Mutating a minibinder against a DUF6176 family protein

The target is a DUF6176 family protein from an unclassified Arthrobacter, possibly a single domain of it.

Target sequence: MECITWFVPILPGKLDEWKALIEEINGPGKEEYRRSHERLGLTREVASHMQTPQGDFVAMYQEAEDLAKAFHGLAASNDPYDVWLKEKLQEVHGITAEMLQGPLPASLLFDVTTSTSGAADRPAARPAVL

Starting minibinder: DKYQTFTIETIERMFPRTIDRMLSNAKDELDDDDKEELRKLFDEAYERFMEELNSSKSFDEENPSQGWFIIMEFVVELNQIAAELKEEKRRKRQ

Backbone model:
């Protein structure tokens, strides 16, 4: 299992479009986004909005058995959802397929966990079933 | 050792494609004369970035983070140039 942390700009003037993309991923498009991650082998992704004097950025965390394969797989994908997603990444972040086909943007320095058995102990946020 | 790097030659090929995509994305907000002006500004930015990159003693082609960062800086610069031109044209119409 590999992991990466990195960051990308939200292009000037694209903040509203970026927020709409996040709402899609968290709402109506959540299942399609999850299926895309399954096709690519991404097992976890966390994104945080960073607002700074130099602009807005997204801090990313991603896990996969093979991160380079996941990035290259998105670049090469012809799945209609992945094509749409690549268009959105280019529009709001300037990330191109050529960049995704290149080397990973960051190198792992360390990965420390406090899990005693490797089991995740944090509950998922889920609505109660009544 | 089998991964590819963002060499200066690779970046030199990527930047013109980046310009073309950003000009295409501006089509609904600028007329053809404004797009031609924007292309000239983008070409000037390309020349500045490549001159700095070719003369740089600190750019390390074997550090993939540096390649990612310089490409993202170029995209940010182009987007700022486009935003400034659009604002200028909007003010002239008032």
């Amino acid at each position: 299992m590999e992991c990466i942390t990195w960051f990308v700009p939200i292009l000037p003037g694209k903040l509203d479009e970026w927020k709409a993309l996040i709402e899609e991923i968290n709402g109506p498009g959540k299942e399609e986004y999850r299926r895309s991650h399954e096709r690519l082998g991404l097992t976890r992704e966390v994104a945080s909005h960073m607002q700074t004097p130099q602009g807005d950025f997204v801090a990313m965390y991603q896990e996969a058995e093979d991160l380079a394969k996941a990035f290259h797989g998105l670049a090469a994908s012809n799945d209609p959802y992945d094509v749409w997603l690549k268009e959105k990444l280019q529009e709001v972040h300037g990330i191109t397929a050529e960049m995704l086909q290149g080397p990973l943007p960051a190198s792992l320095l360390f990965d420390v966990t406090t899990s005693t058995s490797g089991a995740a102990d944090r509950p998922a946020a889920r609505p109660a079933v009544l | 050792d089998k991964y590819q790097t963002f060499t200066i030659e690779t970046i030199e090929r990527m930047f013109p494609r980046t310009i073309d995509r950003m000009l295409s994305n501006a089509k609904d907000e600028l007329d053809d004369d404004d797009k031609e002006e924007l292309r000239k500004l983008f070409d000037e930015a390309y020349e500045r970035f490549m001159e700095e990159l070719n003369s740089s003693k600190s750019f390390d082609e074997e550090n993939p983070s540096q390649g990612w960062f310089i490409i993202m800086e170029f995209v940010v610069e182009l987007n700022q140039i486009a935003a400034e031109l659009k604002e200028e044209k909007r003010r002239k119409r008032q």

The structures and all effects on binding described here are computed, so they are plausible predictions rather than measurements.

The first variant changes tryptophan 68 to tyrosine, isoleucine 71 to phenylalanine and valine 75 to isoleucine, all in the binder's third helix. It is inferior by the score and cannot be placed reliably on the target. In the starting design, Trp68 lies against the target's Trp6, Met99 and Pro105 and hydrogen-bonds to the Pro103 backbone, while Ile71 meets Met99 and Val75 meets Leu11 and Gly94. Losing the indole may be costly, but crowding from the two enlarged neighbours could also be responsible.

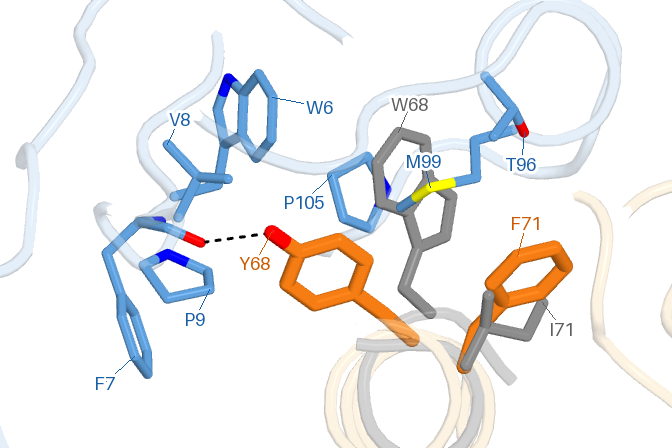
Tryptophan 68 to tyrosine and isoleucine 71 to phenylalanine, with old side chains in gray, new ones in orange and target residues, including Trp6, Met99 and Pro105, in blue. Only one of the repeated predictions is pictured each time, with dashes for its possible hydrogen bonds; the text goes by what most predictions agree on, which may be fewer bonds.

Serine 24 to lysine, in the first helix, leaves the score essentially unchanged. Neither side chain keeps a contact with the target, and the starting sequence remains the working design.

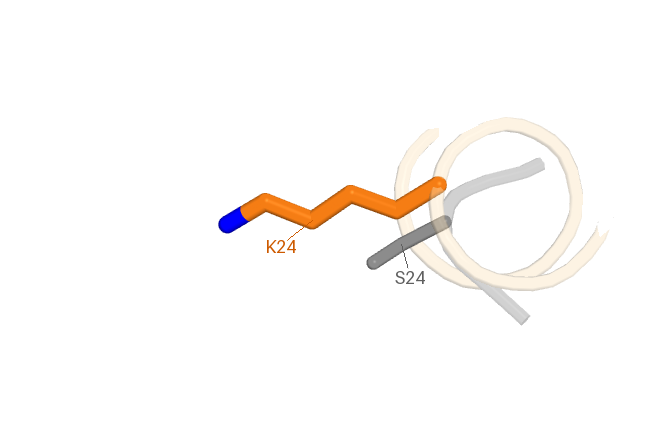
Serine 24 to lysine, with no target residue near enough to show.

Phenylalanine 6 to tyrosine, asparagine 25 to histidine and valine 76 to asparagine together give an inferior variant, with no dependable binding mode. Phe6, in the binder's N-terminal loop, had rested on the target's Met99, Gly102 and Pro103, and Val76 on Pro9, while Asn25 only grazed Gln90. Two nonpolar contacts acquire polar groups at once, which may explain the result.

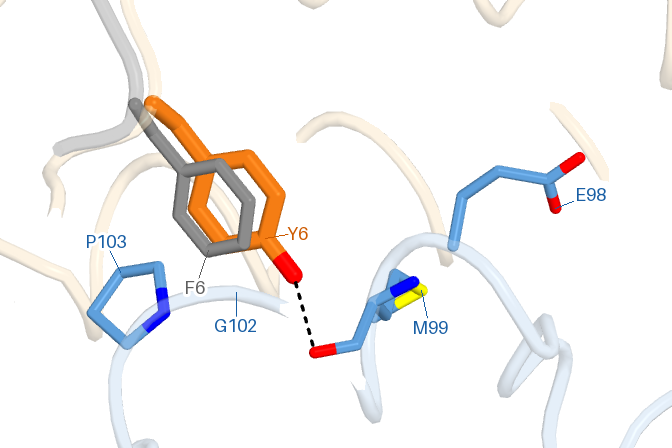
Phenylalanine 6 to tyrosine beside the target's Met99, Gly102 and Pro103.

Combining phenylalanine 6 to leucine, arginine 21 to lysine and isoleucine 71 to threonine is inferior by the score, and the docking is uncertain. Both Phe6 and Ile71 had covered the target's Met99, and their replacements offer less hydrophobic surface. Arg21, in the first helix, had paired with the target's Glu98 and leaned on Gln90 and Thr96; lysine keeps the charge but has less reach. The three effects cannot be separated.

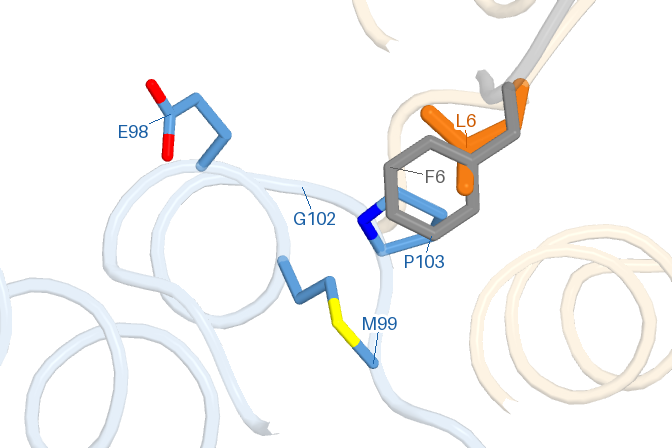
Phenylalanine 6 to leucine near the target's Met99, Gly102 and Pro103.

With proline 64 to methionine, at the start of the third helix, the design is inferior and the model finds no convincing complex. Pro64 had sat against the target's Pro103, and a long, flexible side chain may not fit so close a junction.

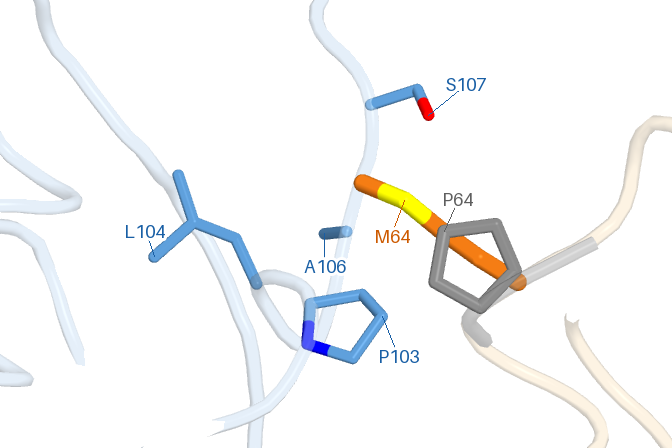
Proline 64 to methionine with the target's Pro103, Leu104 and Ala106.

Valine 75 to alanine is superior by the score and becomes the working design. Alanine keeps the contact with the target's Leu11 and gives up Gly94, while the binder's Arg21 loses its salt bridge to Glu98. These losses do not explain the gain, though alanine favors a helix and its small size may let this one settle more comfortably.

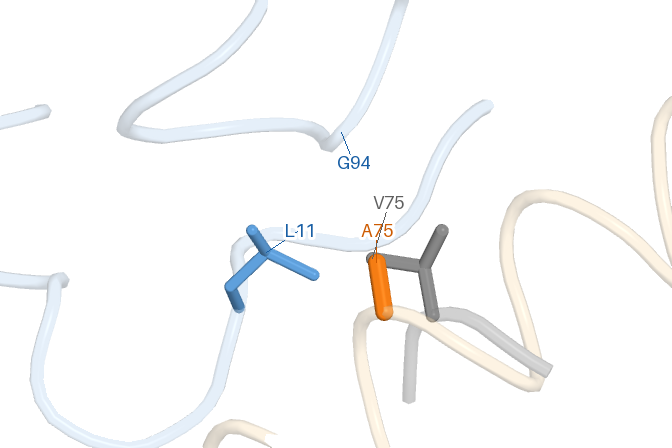
Valine 75 to alanine next to the target's Leu11 and Gly94.

The next variant, with lysine 2 to serine, arginine 21 to glutamine and methionine 72 to valine, is inferior. Ser2 merely brushes the target's His72 and Gln101. Gln21 stays on Gln90 but lacks the salt bridge that Arg21 now makes with Glu87. In the third helix, Met72 had spanned the target's Val8 and Pro9, whereas the shorter valine reaches only Pro9. Either loss could matter.

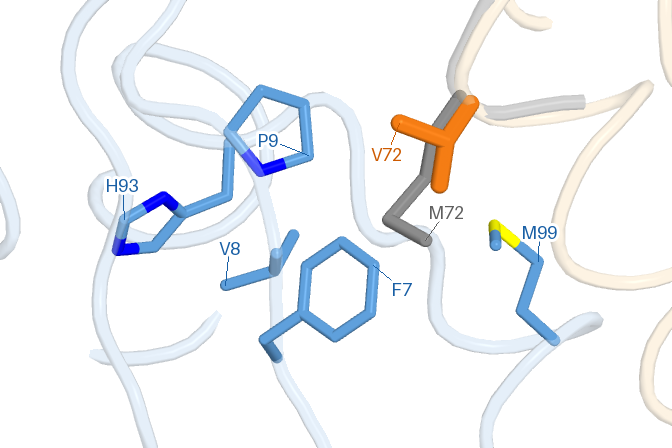
Methionine 72 to valine by the target's Val8, Pro9 and Met99.

The score is about level after glutamine 4 to histidine, which is not kept. Both side chains at this loop position only skim the target near Pro103, so there is presumably little to gain or lose.

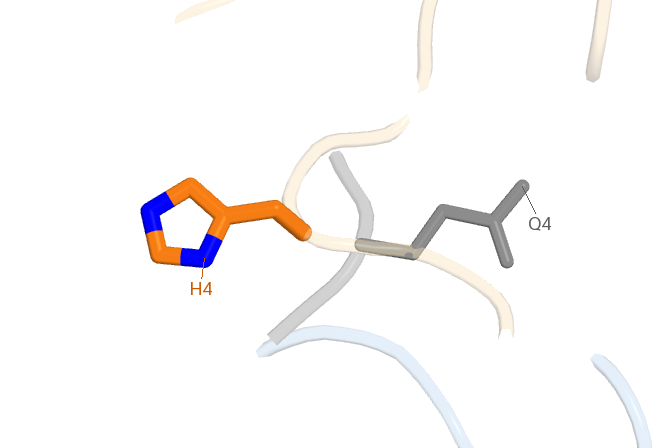
Glutamine 4 to histidine, with no target residue within drawing distance.

Arginine 17 to asparagine is far inferior by the score, leaving the complex without a reliable pose. Arg17 reaches from the first helix to form a salt bridge with the target's Glu98. Asparagine has neither the charge nor the length for this, and the size of the drop suggests that the pair anchors the helix.

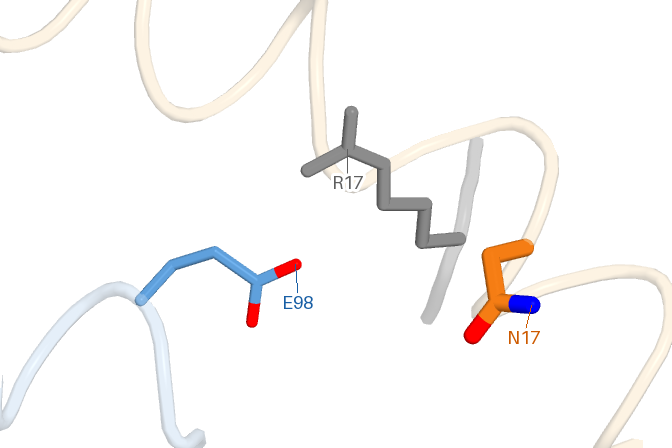
Arginine 17 to asparagine near the target's Glu98, with the variant superimposed on the earlier design's pose.

Changing arginine 21 to phenylalanine gives a superior design, which is carried forward. The salt bridge to the target's Glu87 disappears, and the ring lies across Gln90 and Glu91. Polar side chains have nonpolar stems, and covering these is apparently worth more than an exposed ion pair.

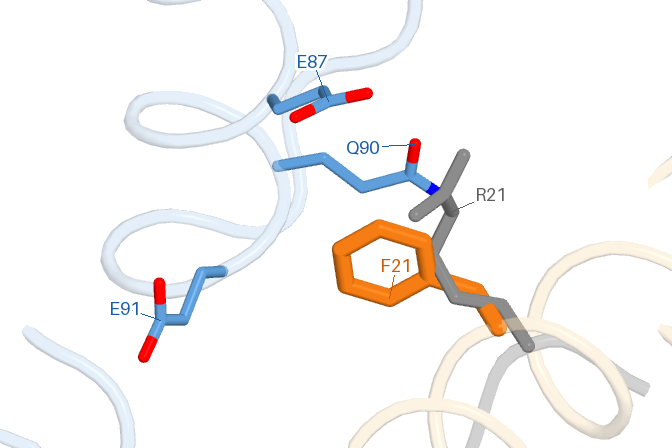
Arginine 21 to phenylalanine facing the target's Glu87, Gln90 and Glu91.

Asparagine 25 to glutamate with asparagine 79 to alanine is superior by the score, and both enter the working design. In the first helix, Asn25 had no lasting contact, whereas Glu25 forms a salt bridge with the target's Lys14 and rests against Glu91, despite their like charges. In the third helix, Ala79 keeps the contacts with Leu11 and Pro12 using a smaller, nonpolar side chain. Either could help, evidently enough to offset the binder's Lys86 moving close to Lys14.

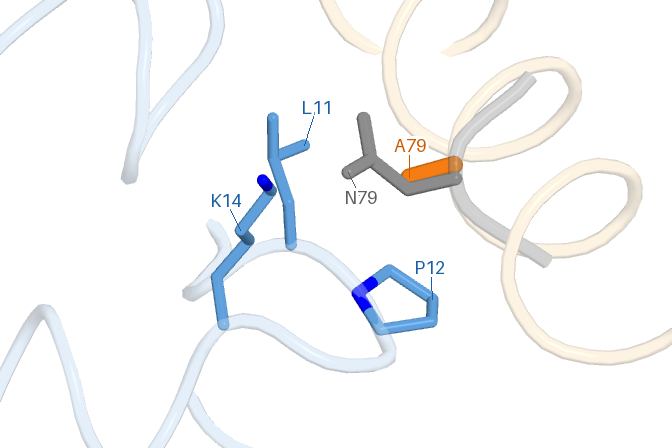
Asparagine 79 to alanine with the target's Leu11, Pro12 and Lys14.

Alanine 79 to tyrosine makes the design far inferior. The ring still meets the target's Leu11 and Pro12 and also reaches Lys14, but the binder's Glu25 no longer lies against Glu91. The likely reading is that there is little room here, so the bulk disturbs the neighbouring fit.

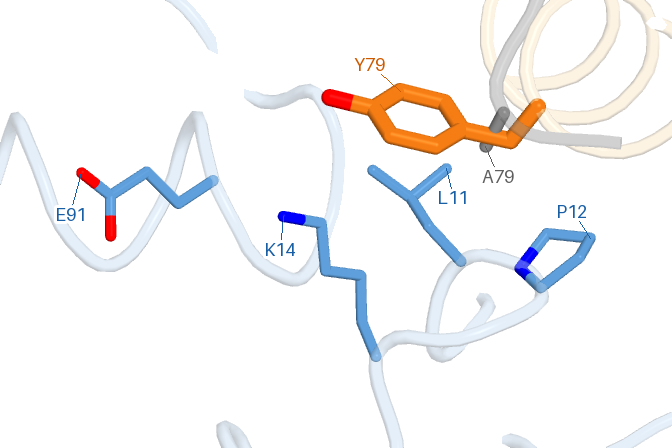
Alanine 79 to tyrosine among the target's Leu11, Pro12, Lys14 and Glu91.

A variant with phenylalanine 21 to arginine, alanine 75 to valine and valine 76 to leucine is inferior by the score. Arg21 regains the target's Glu87 and hydrogen-bonds to Gln90, but leaves Glu91. Val75 reaches only Leu11, as alanine did, and Leu76 keeps Pro9 and Leu11 but loses Pro12. Two of these mutations reverse earlier gains, so the leucine cannot be judged separately.

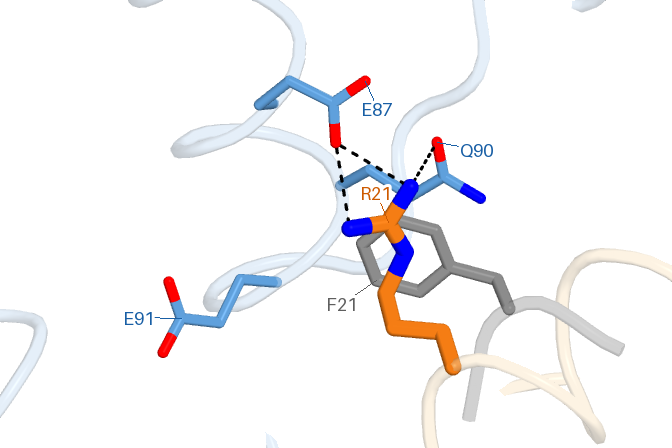
Phenylalanine 21 to arginine opposite the target's Glu87, Gln90 and Glu91.

Pairing phenylalanine 21 to asparagine with glutamate 25 to glutamine also proves inferior. Asn21 scarcely reaches the target's Gln90 and misses Glu91. Gln25 removes the like-charge clash with Glu91, but trades the Lys14 salt bridge for a neutral hydrogen bond. The lost ring and the lost charge are both plausible causes.

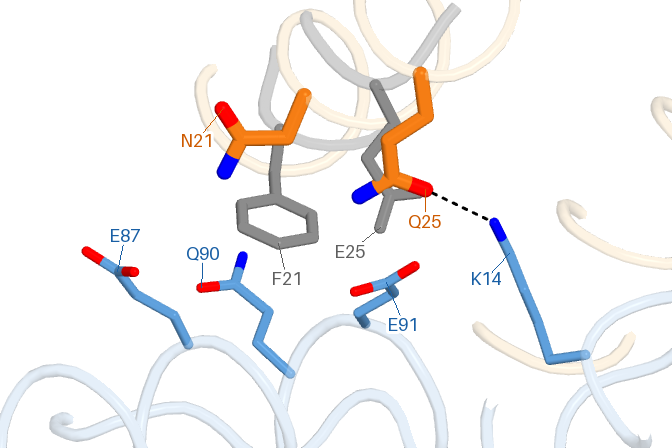
Glutamate 25 to glutamine and phenylalanine 21 to asparagine, with the target's Lys14, Gln90 and Glu91.

Glutamate 25 to isoleucine, alanine 79 to methionine and alanine 83 to isoleucine are together far inferior by the score. Ile25 cannot pair with the target's Lys14. Met79 keeps Leu11 but loses Pro12, which Ile83, one turn further along the third helix, now presses against. Added hydrophobic bulk does not appear to replace the salt bridge, and it may crowd this target loop as tyrosine seemed to.

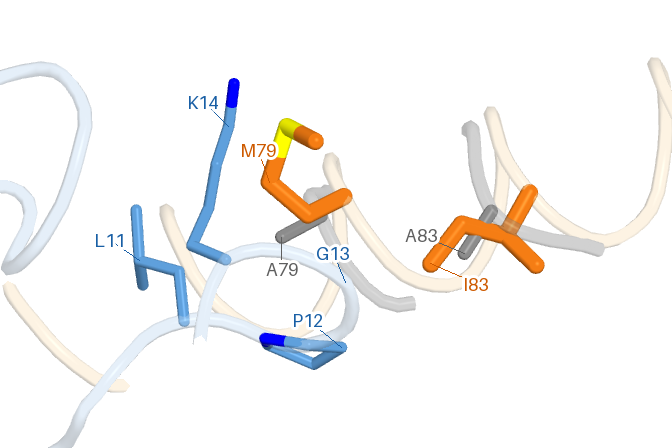
Alanine 79 to methionine and alanine 83 to isoleucine along the target's loop from Leu11 to Lys14.

Next come aspartate 1 to asparagine, asparagine 54 to arginine and proline 64 to serine. The variant is superior and becomes the working design. Asn1 only grazes the target's Gln101, and position 54, in the second helix, stays out of the interface. Ser64 remains against Pro103 and adds a hydrogen bond to the Leu104 backbone. That bond is the most visible explanation, though the serine is not tested alone and the other two mutations make the binder less negative.

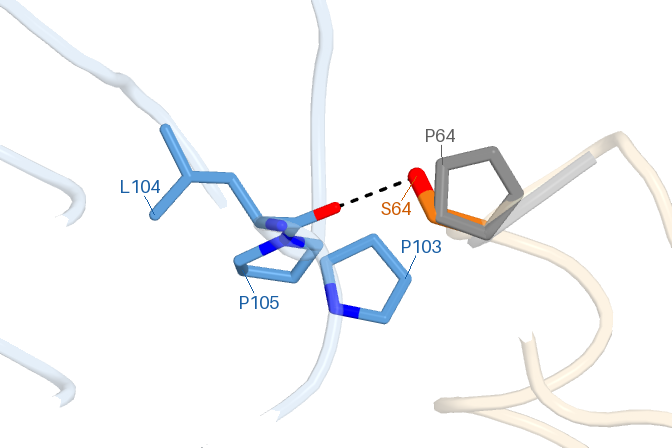
Proline 64 to serine beside the target's Pro103, Leu104 and Pro105.

Glutamine 4 to glutamate is neither superior nor inferior by the score, and glutamine stays. The side chain still makes only a glancing contact with the target's Pro103, so its charge seems unimportant.

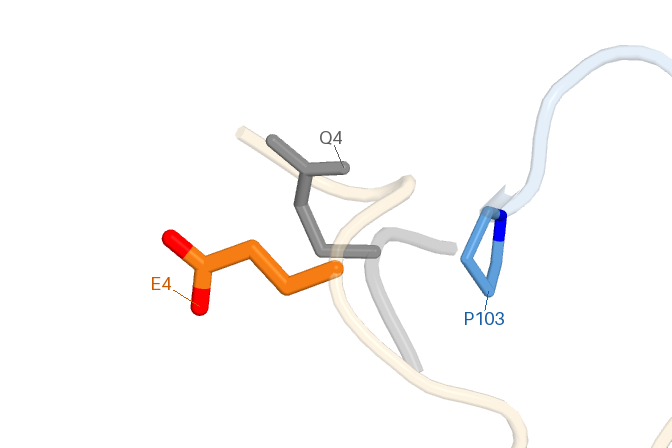
Glutamine 4 to glutamate near the target's Pro103.

Mutating tyrosine 3 to isoleucine, phenylalanine 21 to tyrosine and phenylalanine 69 to alanine yields a superior variant, and all three are kept. In the N-terminal loop, Tyr3 had been lying on the target's Glu98, whereas Ile3 nestles against His72, Gly102 and Pro103. Tyr21 preserves the ring contacts with Gln90 and Glu91, and Ala69, in the third helix, gives up a contact with the target's Phe7. The new seat for Ile3 may drive the gain, but nothing isolates it.

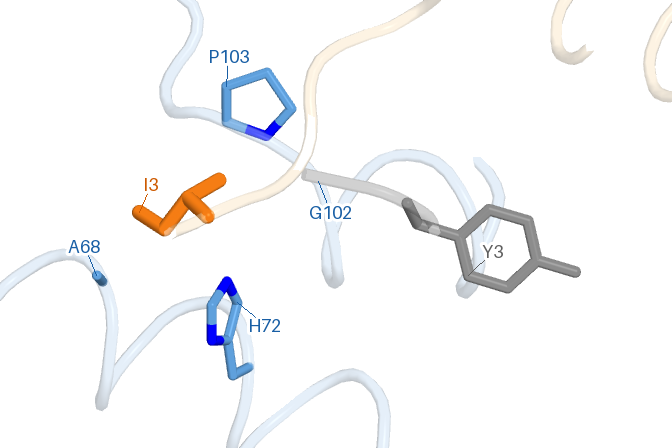
Tyrosine 3 to isoleucine with the target's Ala68, His72, Gly102 and Pro103, the old binder superimposed on the new pose.

Phenylalanine 6 to tyrosine, this time alone, is far inferior by the score. The ring stays on the target's Gly102 and Pro103 but comes off Met99. Other contacts rearrange too, with the binder's Tyr21 leaving Gln90 and Ser64 leaving Pro103. The added hydroxyl probably cannot be accommodated in this nonpolar site, and shifts the binder.

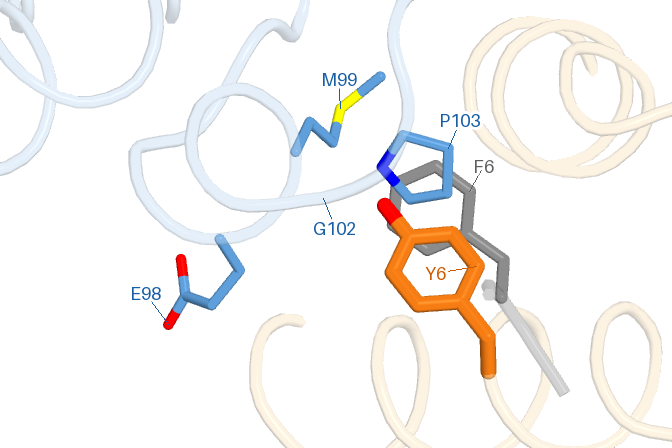
Phenylalanine 6 to tyrosine against the target's Glu98, Met99, Gly102 and Pro103.

The best design overall is the one that introduced Ile3, Tyr21 and Ala69, and it also carries Asn1, Glu25, Arg54, Ser64, Ala75 and Ala79. It is far superior to the start by the score, with a confidently predicted interface.

Final design: NKIQTFTIETIERMFPRTIDYMLSEAKDELDDDDKEELRKLFDEAYERFMEELRSSKSFDEENSSQGWAIIMEFAVELAQIAAELKEEKRRKRQ

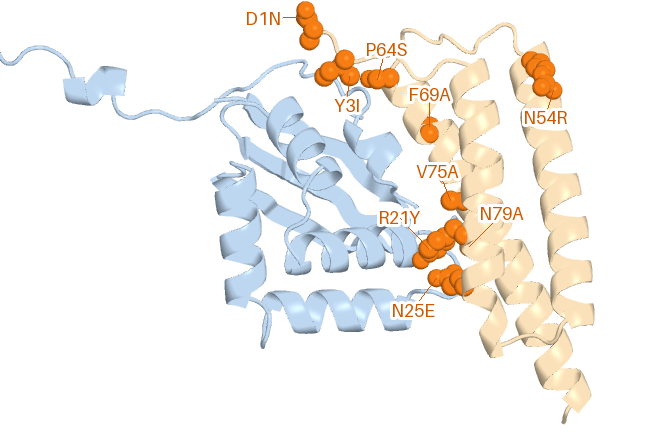
The final complex, with the target in pale blue, the binder in pale orange and side chains that differ from the start as orange spheres.

The predictions favor a binder that covers the target's stretch from Met99 to Pro105 with nonpolar side chains: phenylalanine at 6, tryptophan at 68 and isoleucine at 71, with isoleucine at 3 reaching toward the target's His72. Serines at 64 and 65 add hydrogen bonds to the backbone of that loop, while methionine at 72 and valine at 76 cover the target's Val8, Pro9 and Pro12. Along the first helix, the favored pattern is arginine at 17 for the target's Glu98, an aromatic ring at 21 over Gln90 and Glu91, and glutamate at 25 for Lys14. Positions 75 and 79 do best with alanine, and positions 4 and 24 seem indifferent to the changes tried.

The clearest things to avoid, each tested alone, are a hydroxyl on the ring at 6, a short neutral residue at 17, a long side chain at 64 and a bulky one at 79. The preferences at 3, 25, 68, 71, 72 and 76 rest on modelled contacts and combined mutations, so they are less certain.